An antibody Fv against the SAM domain of sphingomyelin synthase-related protein 1

A lysine stood at the centre of this site, on a helix where two antibody loops met it, with two acidic residues following it in sequence. It belonged to the target, the SAM domain of human sphingomyelin synthase-related protein 1. All structures and binding outcomes described here were computed rather than measured.

Target sequence: WTTKHVAVWLKDEGFFEYVDILCNKHRLDGITLLTLTEYDLRSPPLEIKVLGDIKRLMLSVRKLQKI

Starting heavy and light chains: VH: QVQLVQSGAEVKKPGASVKVSCKAFGYDFDLFWTHWVRQAPGQGLEWVGWIRIFRDEIRYAQKFQGRVTMTRDTSISTAYMELSRLRSDDTAVYYCARDIYSYYESILDYWGQGTMVTVSS VL: DIQMTQSPSSVSASVGDRVTIACQASQSISNYLNWYQQRPGKAPQLLIYKASTLQSGVPSRFSGSGSGTDFTLTINSLQPEDFATYYCQQNKNRLWTFGGGTKLEIK

Folding the sequences together gives this model.
């Protein structure tokens, strides 16, 4: 997956507000998305502060991992 | 800043085709879906179809299946709707609208100004 | 196809009145119901999505309720700018349908 594919996926999953920081600024692609952790999301440089969004995003990522 | 600008009014004869354009401004056109909705004079809104810009995926209302073609050109952020074999009851204002689509919600948050298509003999 | 039936087709009311508009789906659509306002000569504008969530910038005098098949739009304390046509629209599946509309006229 390219960063554009990840952007489309984030928007489909209801995380459009995170497209800029995750895809444009920090260039997550398919490989890096699959390795993403809750720690990555809450820590610098991302520093996402909305706990519910962190949890829901990680649930969506786990679905991609088929776990 | 988000804006959809449509092509100008058209007058057509029965049996002709019309192609309406919808140019997107102020957003990443590829990330959104675009819908077409029409409204005959004095009548309600009628959904024509949607196009998923990123994948060029399309769905039409059954009423228009076989007469409508929706396309897009991502290089100029423009969606198109072409309606063929026009009839007098196709006389309507045709709107494009941006869908913020996700699996959890789908809404038309920004609409074009509308394009009047008049079909008369 | 999921058919959407609005009632009434028109209503006359005065500024300050409370108005309720009904919308009924031919089968359950859960809360996948949106409301649009259309002023004369203008494109429609989103008011409410997911049955009860107000779009940003929509005055609090508008409210939506319902789930399943029966939905209502309520306007409390009607204002002059609220005289318009209102449409419900389902998006339960990817084959969208609109209600027939309810025209709200000044008495």
């Amino acid at each position: 997956w390219t960063t554009k594919h990840v952007a489309v996926w984030l928007k489909d999953e209801g995380f459009f507000e995170y497209v800029d920081i995750l895809c444009n600024k920090h260039r997550l692609d398919g490989i890096t998305l699959l390795t993403l952790t809750e720690y990555d999301l809450r820590s610098p440089p991302l520093e996402i502060k909305v706990l519910g969004d962190i949890k829901r995003l990680m649930l969506s990522v786990r679905k991609l991992q088929k776990i | 800043q988000v804006q959809l600008v449509q092509s100008g009014a058209e007058v057509k004869k029965p049996g002709a085709s019309v192609k309406v354009s919808c140019k997107a401004f102020g957003y990443d056109f590829d990330l959104f879906w675009t819908h077409w909705v029409r409204q005959a004079p004095g009548q309600g809104l009628e959904w024509v179809g949607w196009i998923r810009i990123f994948r060029d995926e399309i769905r039409y209302a059954q009423k228009f299946q076989g007469r409508v073609t929706m396309t897009r050109d991502t290089s100029i952020s423009t969606a198109y709707m072409e309606l063929s074999r026009l009839r007098s009851d196709d006389t309507a204002v045709y709107y494009c609208a941006r869908d913020i689509y996700s699996y959890y919600e789908s809404i038309l948050d920004y609409w074009g100004q509308g394009t009047m298509v008049t079909v008369s003999s | 196809d999921i058919q959407m039936t609005q009632s009434p087709s028109s209503v006359s009311a005065s500024v300050g009145d409370r108005v309720t508009i009904a919308c009924q789906a031919s089968q359950s659509i859960s809360n996948y119901l949106n409301w649009y306002q259309q002023r004369p000569g203008k494109a429609p504008q989103l008011l409410i999505y997911k049955a009860s969530t107000l779009q940003s910038g929509v005055p609090s005098r508008f409210s939506g309720s319902g789930s399943g098949t029966d939905f209502t739009l309520t306007i409390n304390s009607l204002q002059p700018e609220d005289f318009a046509t209102y449409y419900c629209q389902q998006n339960k599946n990817r084959l969208w349908t609109f209600g027939g509309g309810t025209k709200l006229e000044i008495k």

Numbering runs sequentially along each chain, not by an antibody scheme. At the start, heavy CDR-H1 and CDR-H3 converged on that lysine, target K11. CDR-H1 also reached target K4, A7, V8 and F16, CDR-H2 met K4, H5, V8 and D12, and CDR-H3 ran along D12, E13 and G14. Each design made one swap in the parent, meaning the best design so far.

1. Swapping Y to K at heavy position 103, in CDR-H3, was predicted to stabilize the complex greatly. The tyrosine had rested against target D12 and E13. Lysine kept the backbone hydrogen bond to D12 and the contact with E13, and added a salt bridge to E13. A positive charge probably suited this acidic patch better than a neutral ring. This design became the parent.

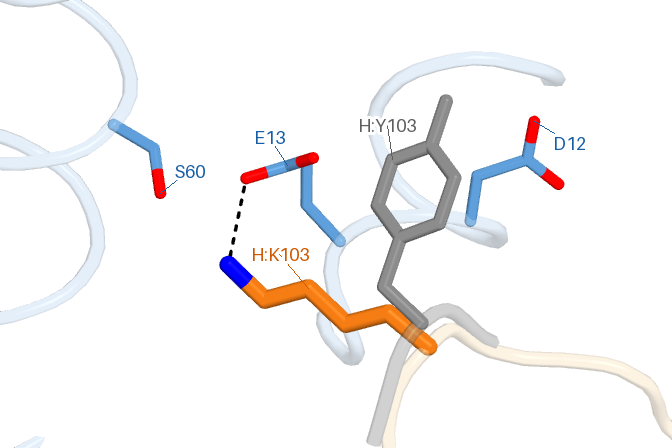
Y to K at heavy position 103, with the old side chain gray, the new one orange, and target D12, E13 and S60 blue. These views use one predicted model apiece and draw its polar contacts as dashes; the text goes by what most predictions agree on, which may be fewer bonds.

2. D to E at heavy position 30, in CDR-H1, left predicted binding about the same. Aspartate had leaned on target K4, whereas the longer glutamate only grazed K4 and V8. The charge was conserved, and the extra reach found no firm partner. The parent was kept.

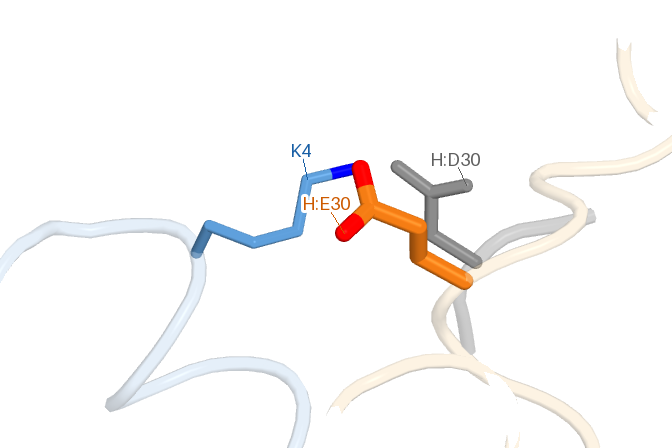
D to E at heavy position 30, beside target K4.

3. With Y to R at heavy position 101, in CDR-H3, the design was predicted to bind more weakly and was set aside. The backbone hydrogen bond to target K11 survived, but the tyrosine's packing against target D12 vanished, and nearby contacts shifted. Arginine formed no salt bridge in return, which suggested that a charge needs the right geometry as well as an acidic neighbour.

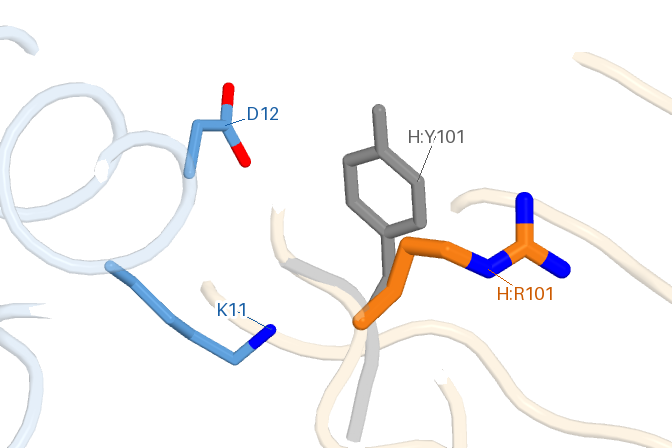
Y to R at heavy position 101, with target K11 and D12.

4. The calculation was indifferent to F to W at heavy position 54, in CDR-H2. Both rings lay against target K4, H5 and V8. Phenylalanine apparently covered this part of the helix well enough that a larger ring added nothing, and it stayed in the parent.

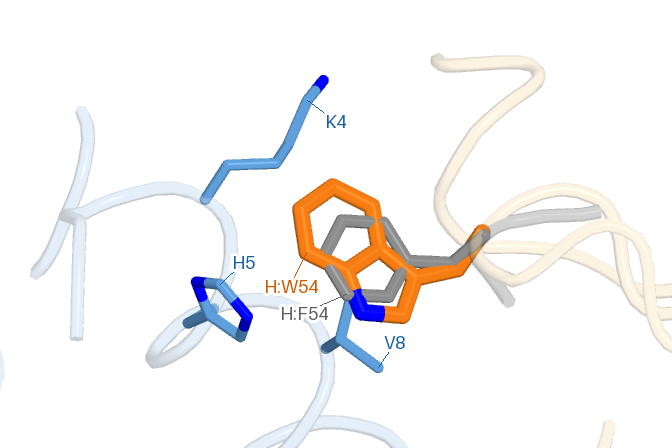
F to W at heavy position 54, with target K4, H5 and V8.

5. K to E at heavy position 103 was predicted to destabilize the complex severely. The backbone still bonded to target D12, but the salt bridge with target E13 gave way to two negative charges close together. Heavy Y101 also lost its packing on D12. Replacing attraction with repulsion was the likely cost, and lysine was retained.

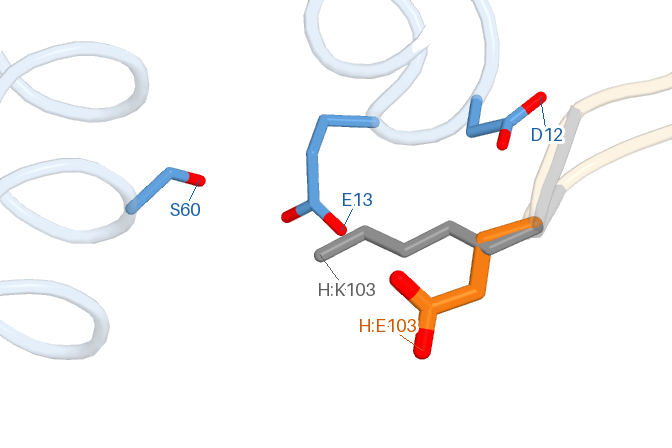
K to E at heavy position 103, with target D12, E13 and S60.

6. Swapping D to Y at heavy position 30 was predicted to be harmless, though no improvement. The ring kept contact with target K4 and extended to V8, while heavy D28 lost its salt bridge to K4. The gain and loss may have cancelled, and the parent stood.

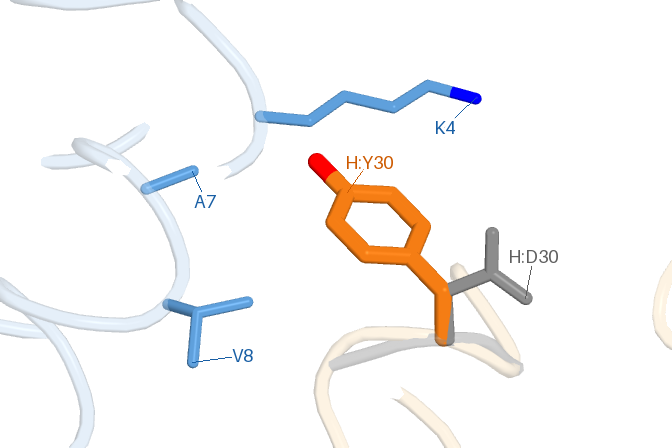
D to Y at heavy position 30, near target K4, A7 and V8.

7. S to G at heavy position 102, in CDR-H3, was strongly disfavored by the calculation. Serine had sat against target D12, while glycine made no lasting contact. Neighbouring heavy Y101 lost its hold on both target K11 and D12, and other contacts around K11 rearranged. Glycine's flexibility may have unsettled the loop, so serine remained.

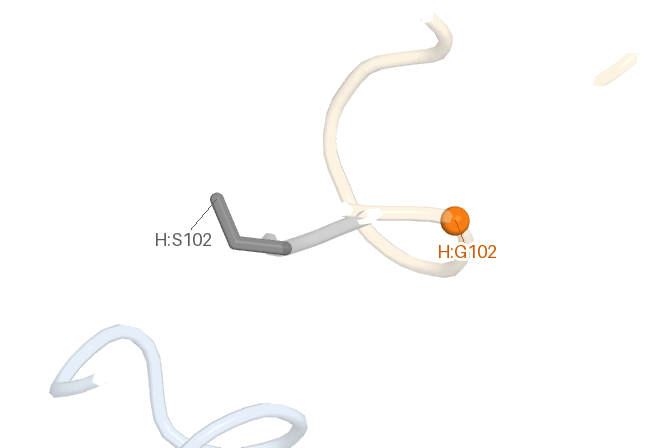
S to G at heavy position 102, with the old binder laid onto the new pose and no target residue close enough to draw.

8. The design with K to G at heavy position 103 was predicted to bind far more weakly and was dropped. The salt bridge and packing with target E13 disappeared, and the backbone hydrogen bond moved from target D12 to K11. Heavy L31 and Y101 lost their own bonds to K11, although heavy I100 gained one. Beyond removing the charge, glycine seemed to let the loop settle differently.

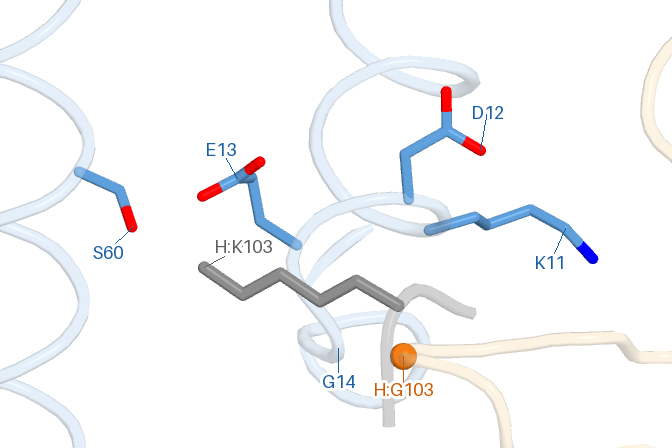
K to G at heavy position 103, with target K11, D12, E13, G14 and S60.

9. K to A at heavy position 103 was predicted to be harmful, and the parent was kept. Alanine preserved the backbone bond to target D12 but gave up the contacts with E13. The penalty was milder than with glycine or glutamate, plausibly because alanine neither shifted that bond nor introduced repulsion.

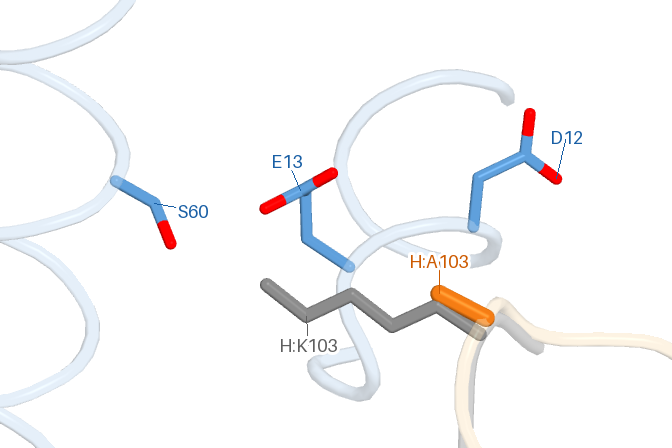
K to A at heavy position 103, with target D12, E13 and S60.

10. R to A at heavy position 52, in CDR-H2, made little difference to predicted binding and was not carried forward. The arginine's salt bridge to target D12 was lost, but heavy R55 formed one instead. That compensation may have hidden the value of a positive charge near D12.

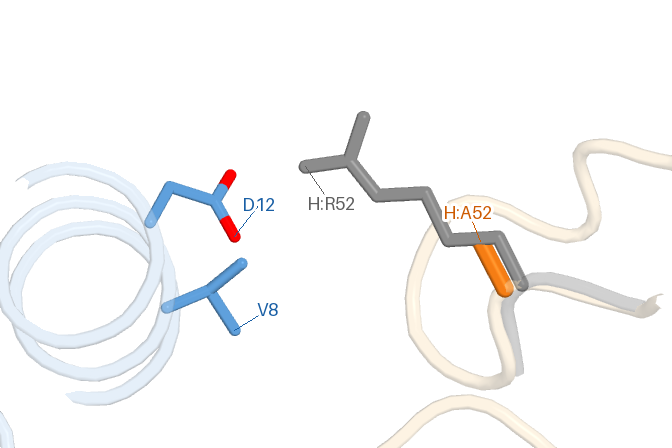
R to A at heavy position 52, near target V8 and D12.

11. A large destabilization was predicted for S to I at heavy position 102. Isoleucine pressed on target K11 instead of D12, heavy K103 lost its salt bridge to target E13, and heavy Y101 and Y104 came away from target D12 and G14, respectively. Taken with the glycine result, this suggested that the loop needed a small side chain here. Serine stayed.

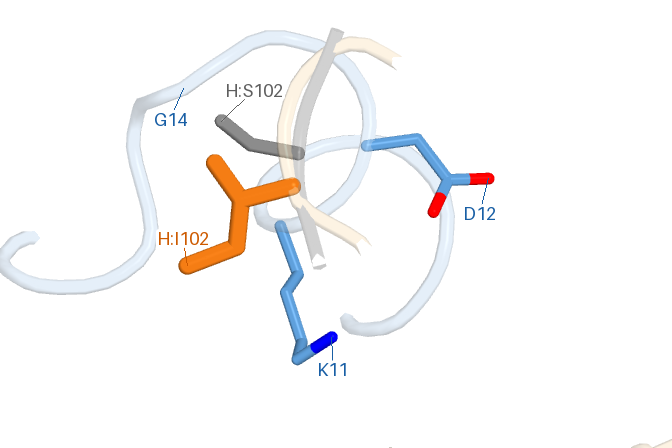
S to I at heavy position 102, with target K11, D12 and G14.

12. The calculation disfavored F to T at heavy position 54. Threonine still met target H5 and V8 but no longer reached K4, and heavy L31 lost its backbone bond to target K11. Since tryptophan had been tolerated, the breadth of an aromatic ring probably mattered. The parent kept phenylalanine.

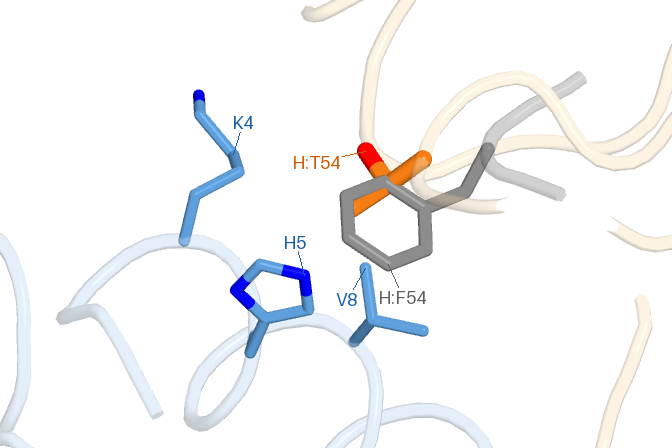
F to T at heavy position 54, with target K4, H5 and V8.

13. R to Y at heavy position 55, in CDR-H2, was predicted to be slightly helpful. Arginine had made no persistent target contact in the parent, whereas tyrosine brushed target H5 and V8. Heavy L31 meanwhile lost its backbone bond to target K11, so the contacts did not clearly explain the small gain. This design became the parent.

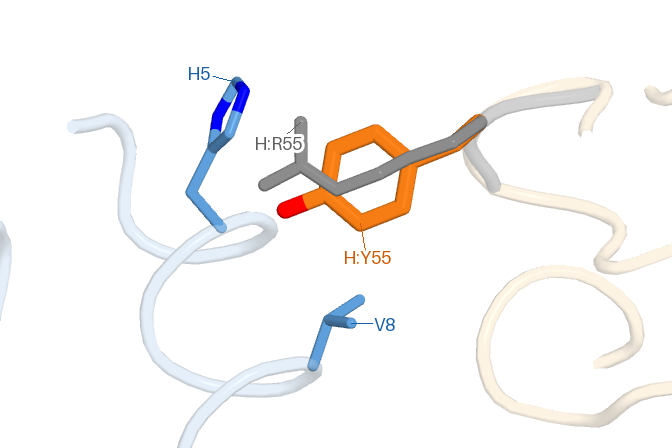
R to Y at heavy position 55, near target H5 and V8.

14. L to I at heavy position 31, in CDR-H1, came out neutral in the calculation. Leucine had covered target A7 and V8, and isoleucine spread to K4 and K11 as well. Wider contact from a similarly hydrophobic side chain brought no predicted benefit, and leucine was retained.

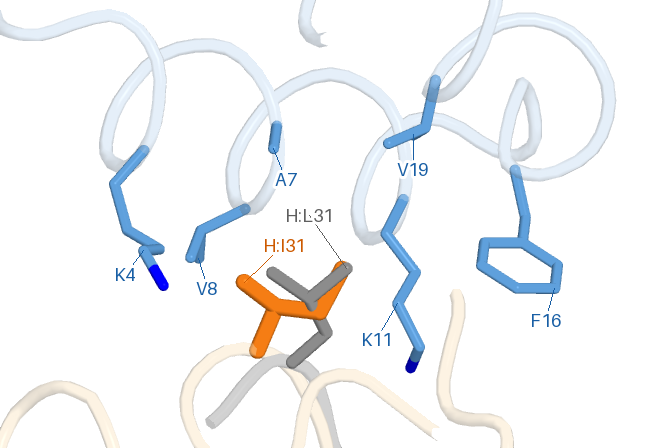
L to I at heavy position 31, with target K4, A7, V8, K11, F16 and V19.

15. D to E at heavy position 30, now made in the newer parent, again left predicted binding essentially unchanged. Aspartate had only skimmed target K4, and glutamate made similarly faint contact with K4 and V8. Heavy L31 regained its backbone bond to target K11 without evident benefit. The swap was not adopted.

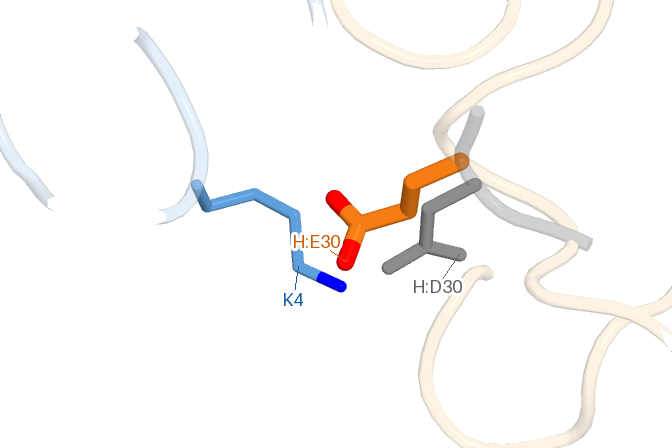
D to E at heavy position 30, next to target K4.

16. With I to N at heavy position 100, in CDR-H3, the design was predicted to bind slightly more tightly. Isoleucine had scarcely reached target K11 in the parent, while asparagine made a hydrogen bond to it. A polar amide was probably a better neighbour for the charged lysine than a hydrocarbon. The swap was carried forward.

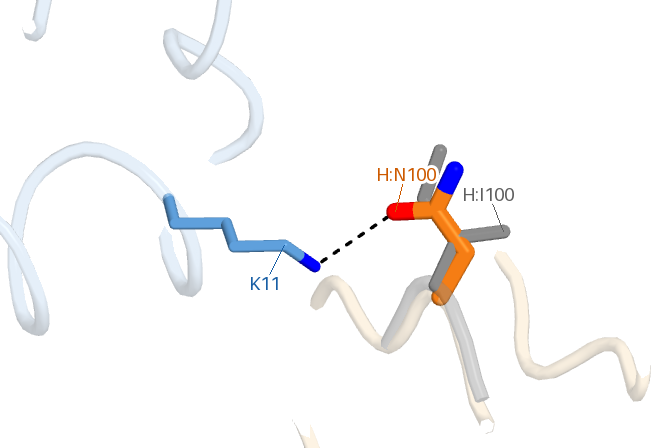
I to N at heavy position 100, beside target K11.

17. F to Y at heavy position 32, in CDR-H1, was neither favored nor disfavored by the calculation. Either ring nestled against target K11 and F16, and the added hydroxyl found no new partner on the target. The parent was unchanged.

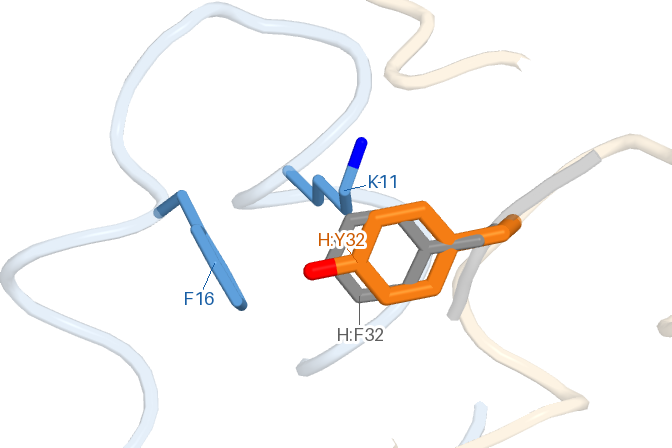
F to Y at heavy position 32, with target K11 and F16.

Design 16 was the best overall, carrying three heavy chain swaps: Y to K at position 103, R to Y at position 55 and I to N at position 100. It was predicted to bind far more tightly than the start, with moderate confidence in the modelled interface.

Final heavy and light chains: VH: QVQLVQSGAEVKKPGASVKVSCKAFGYDFDLFWTHWVRQAPGQGLEWVGWIRIFYDEIRYAQKFQGRVTMTRDTSISTAYMELSRLRSDDTAVYYCARDNYSKYESILDYWGQGTMVTVSS VL: DIQMTQSPSSVSASVGDRVTIACQASQSISNYLNWYQQRPGKAPQLLIYKASTLQSGVPSRFSGSGSGTDFTLTINSLQPEDFATYYCQQNKNRLWTFGGGTKLEIK

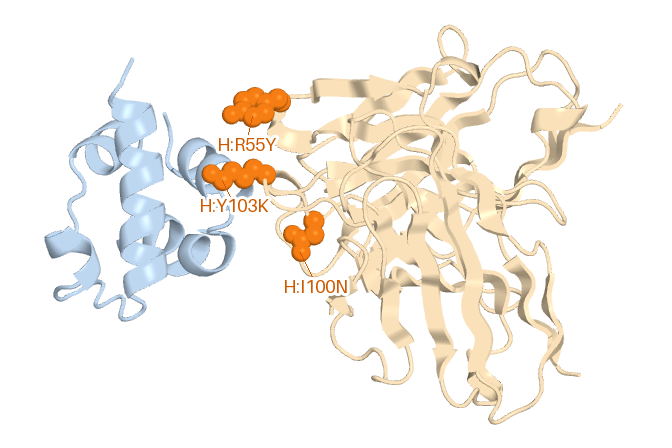
The whole final complex, with the target pale blue, the binder pale orange and side chains that differ from the start as orange spheres.

The predictions favored a heavy CDR-H3 held closely along target K11 to G14. The clearest preference was for lysine at heavy position 103, paired with target E13 despite the like charge of target K63 nearby. In the same loop they favored a small serine at 102, tyrosine at 101 against target D12 and, slightly, a polar asparagine at 100 facing target K11.

Elsewhere on the heavy chain, they favored an aromatic ring at 54 over target K4, H5 and V8, and marginally tyrosine at 55. Heavy L31 and F32 supplied packing and accepted close relatives, while position 30 tolerated both replacements tried. Heavy D28 and R52 formed salt bridges with target K4 and D12, respectively, and R52 was shown to be dispensable in the calculation only with heavy R55 present. The swaps to avoid, by these predictions, were glycine at heavy 102 or 103, an acid or alanine at 103, bulky isoleucine at 102, arginine at 101 and a small threonine at 54.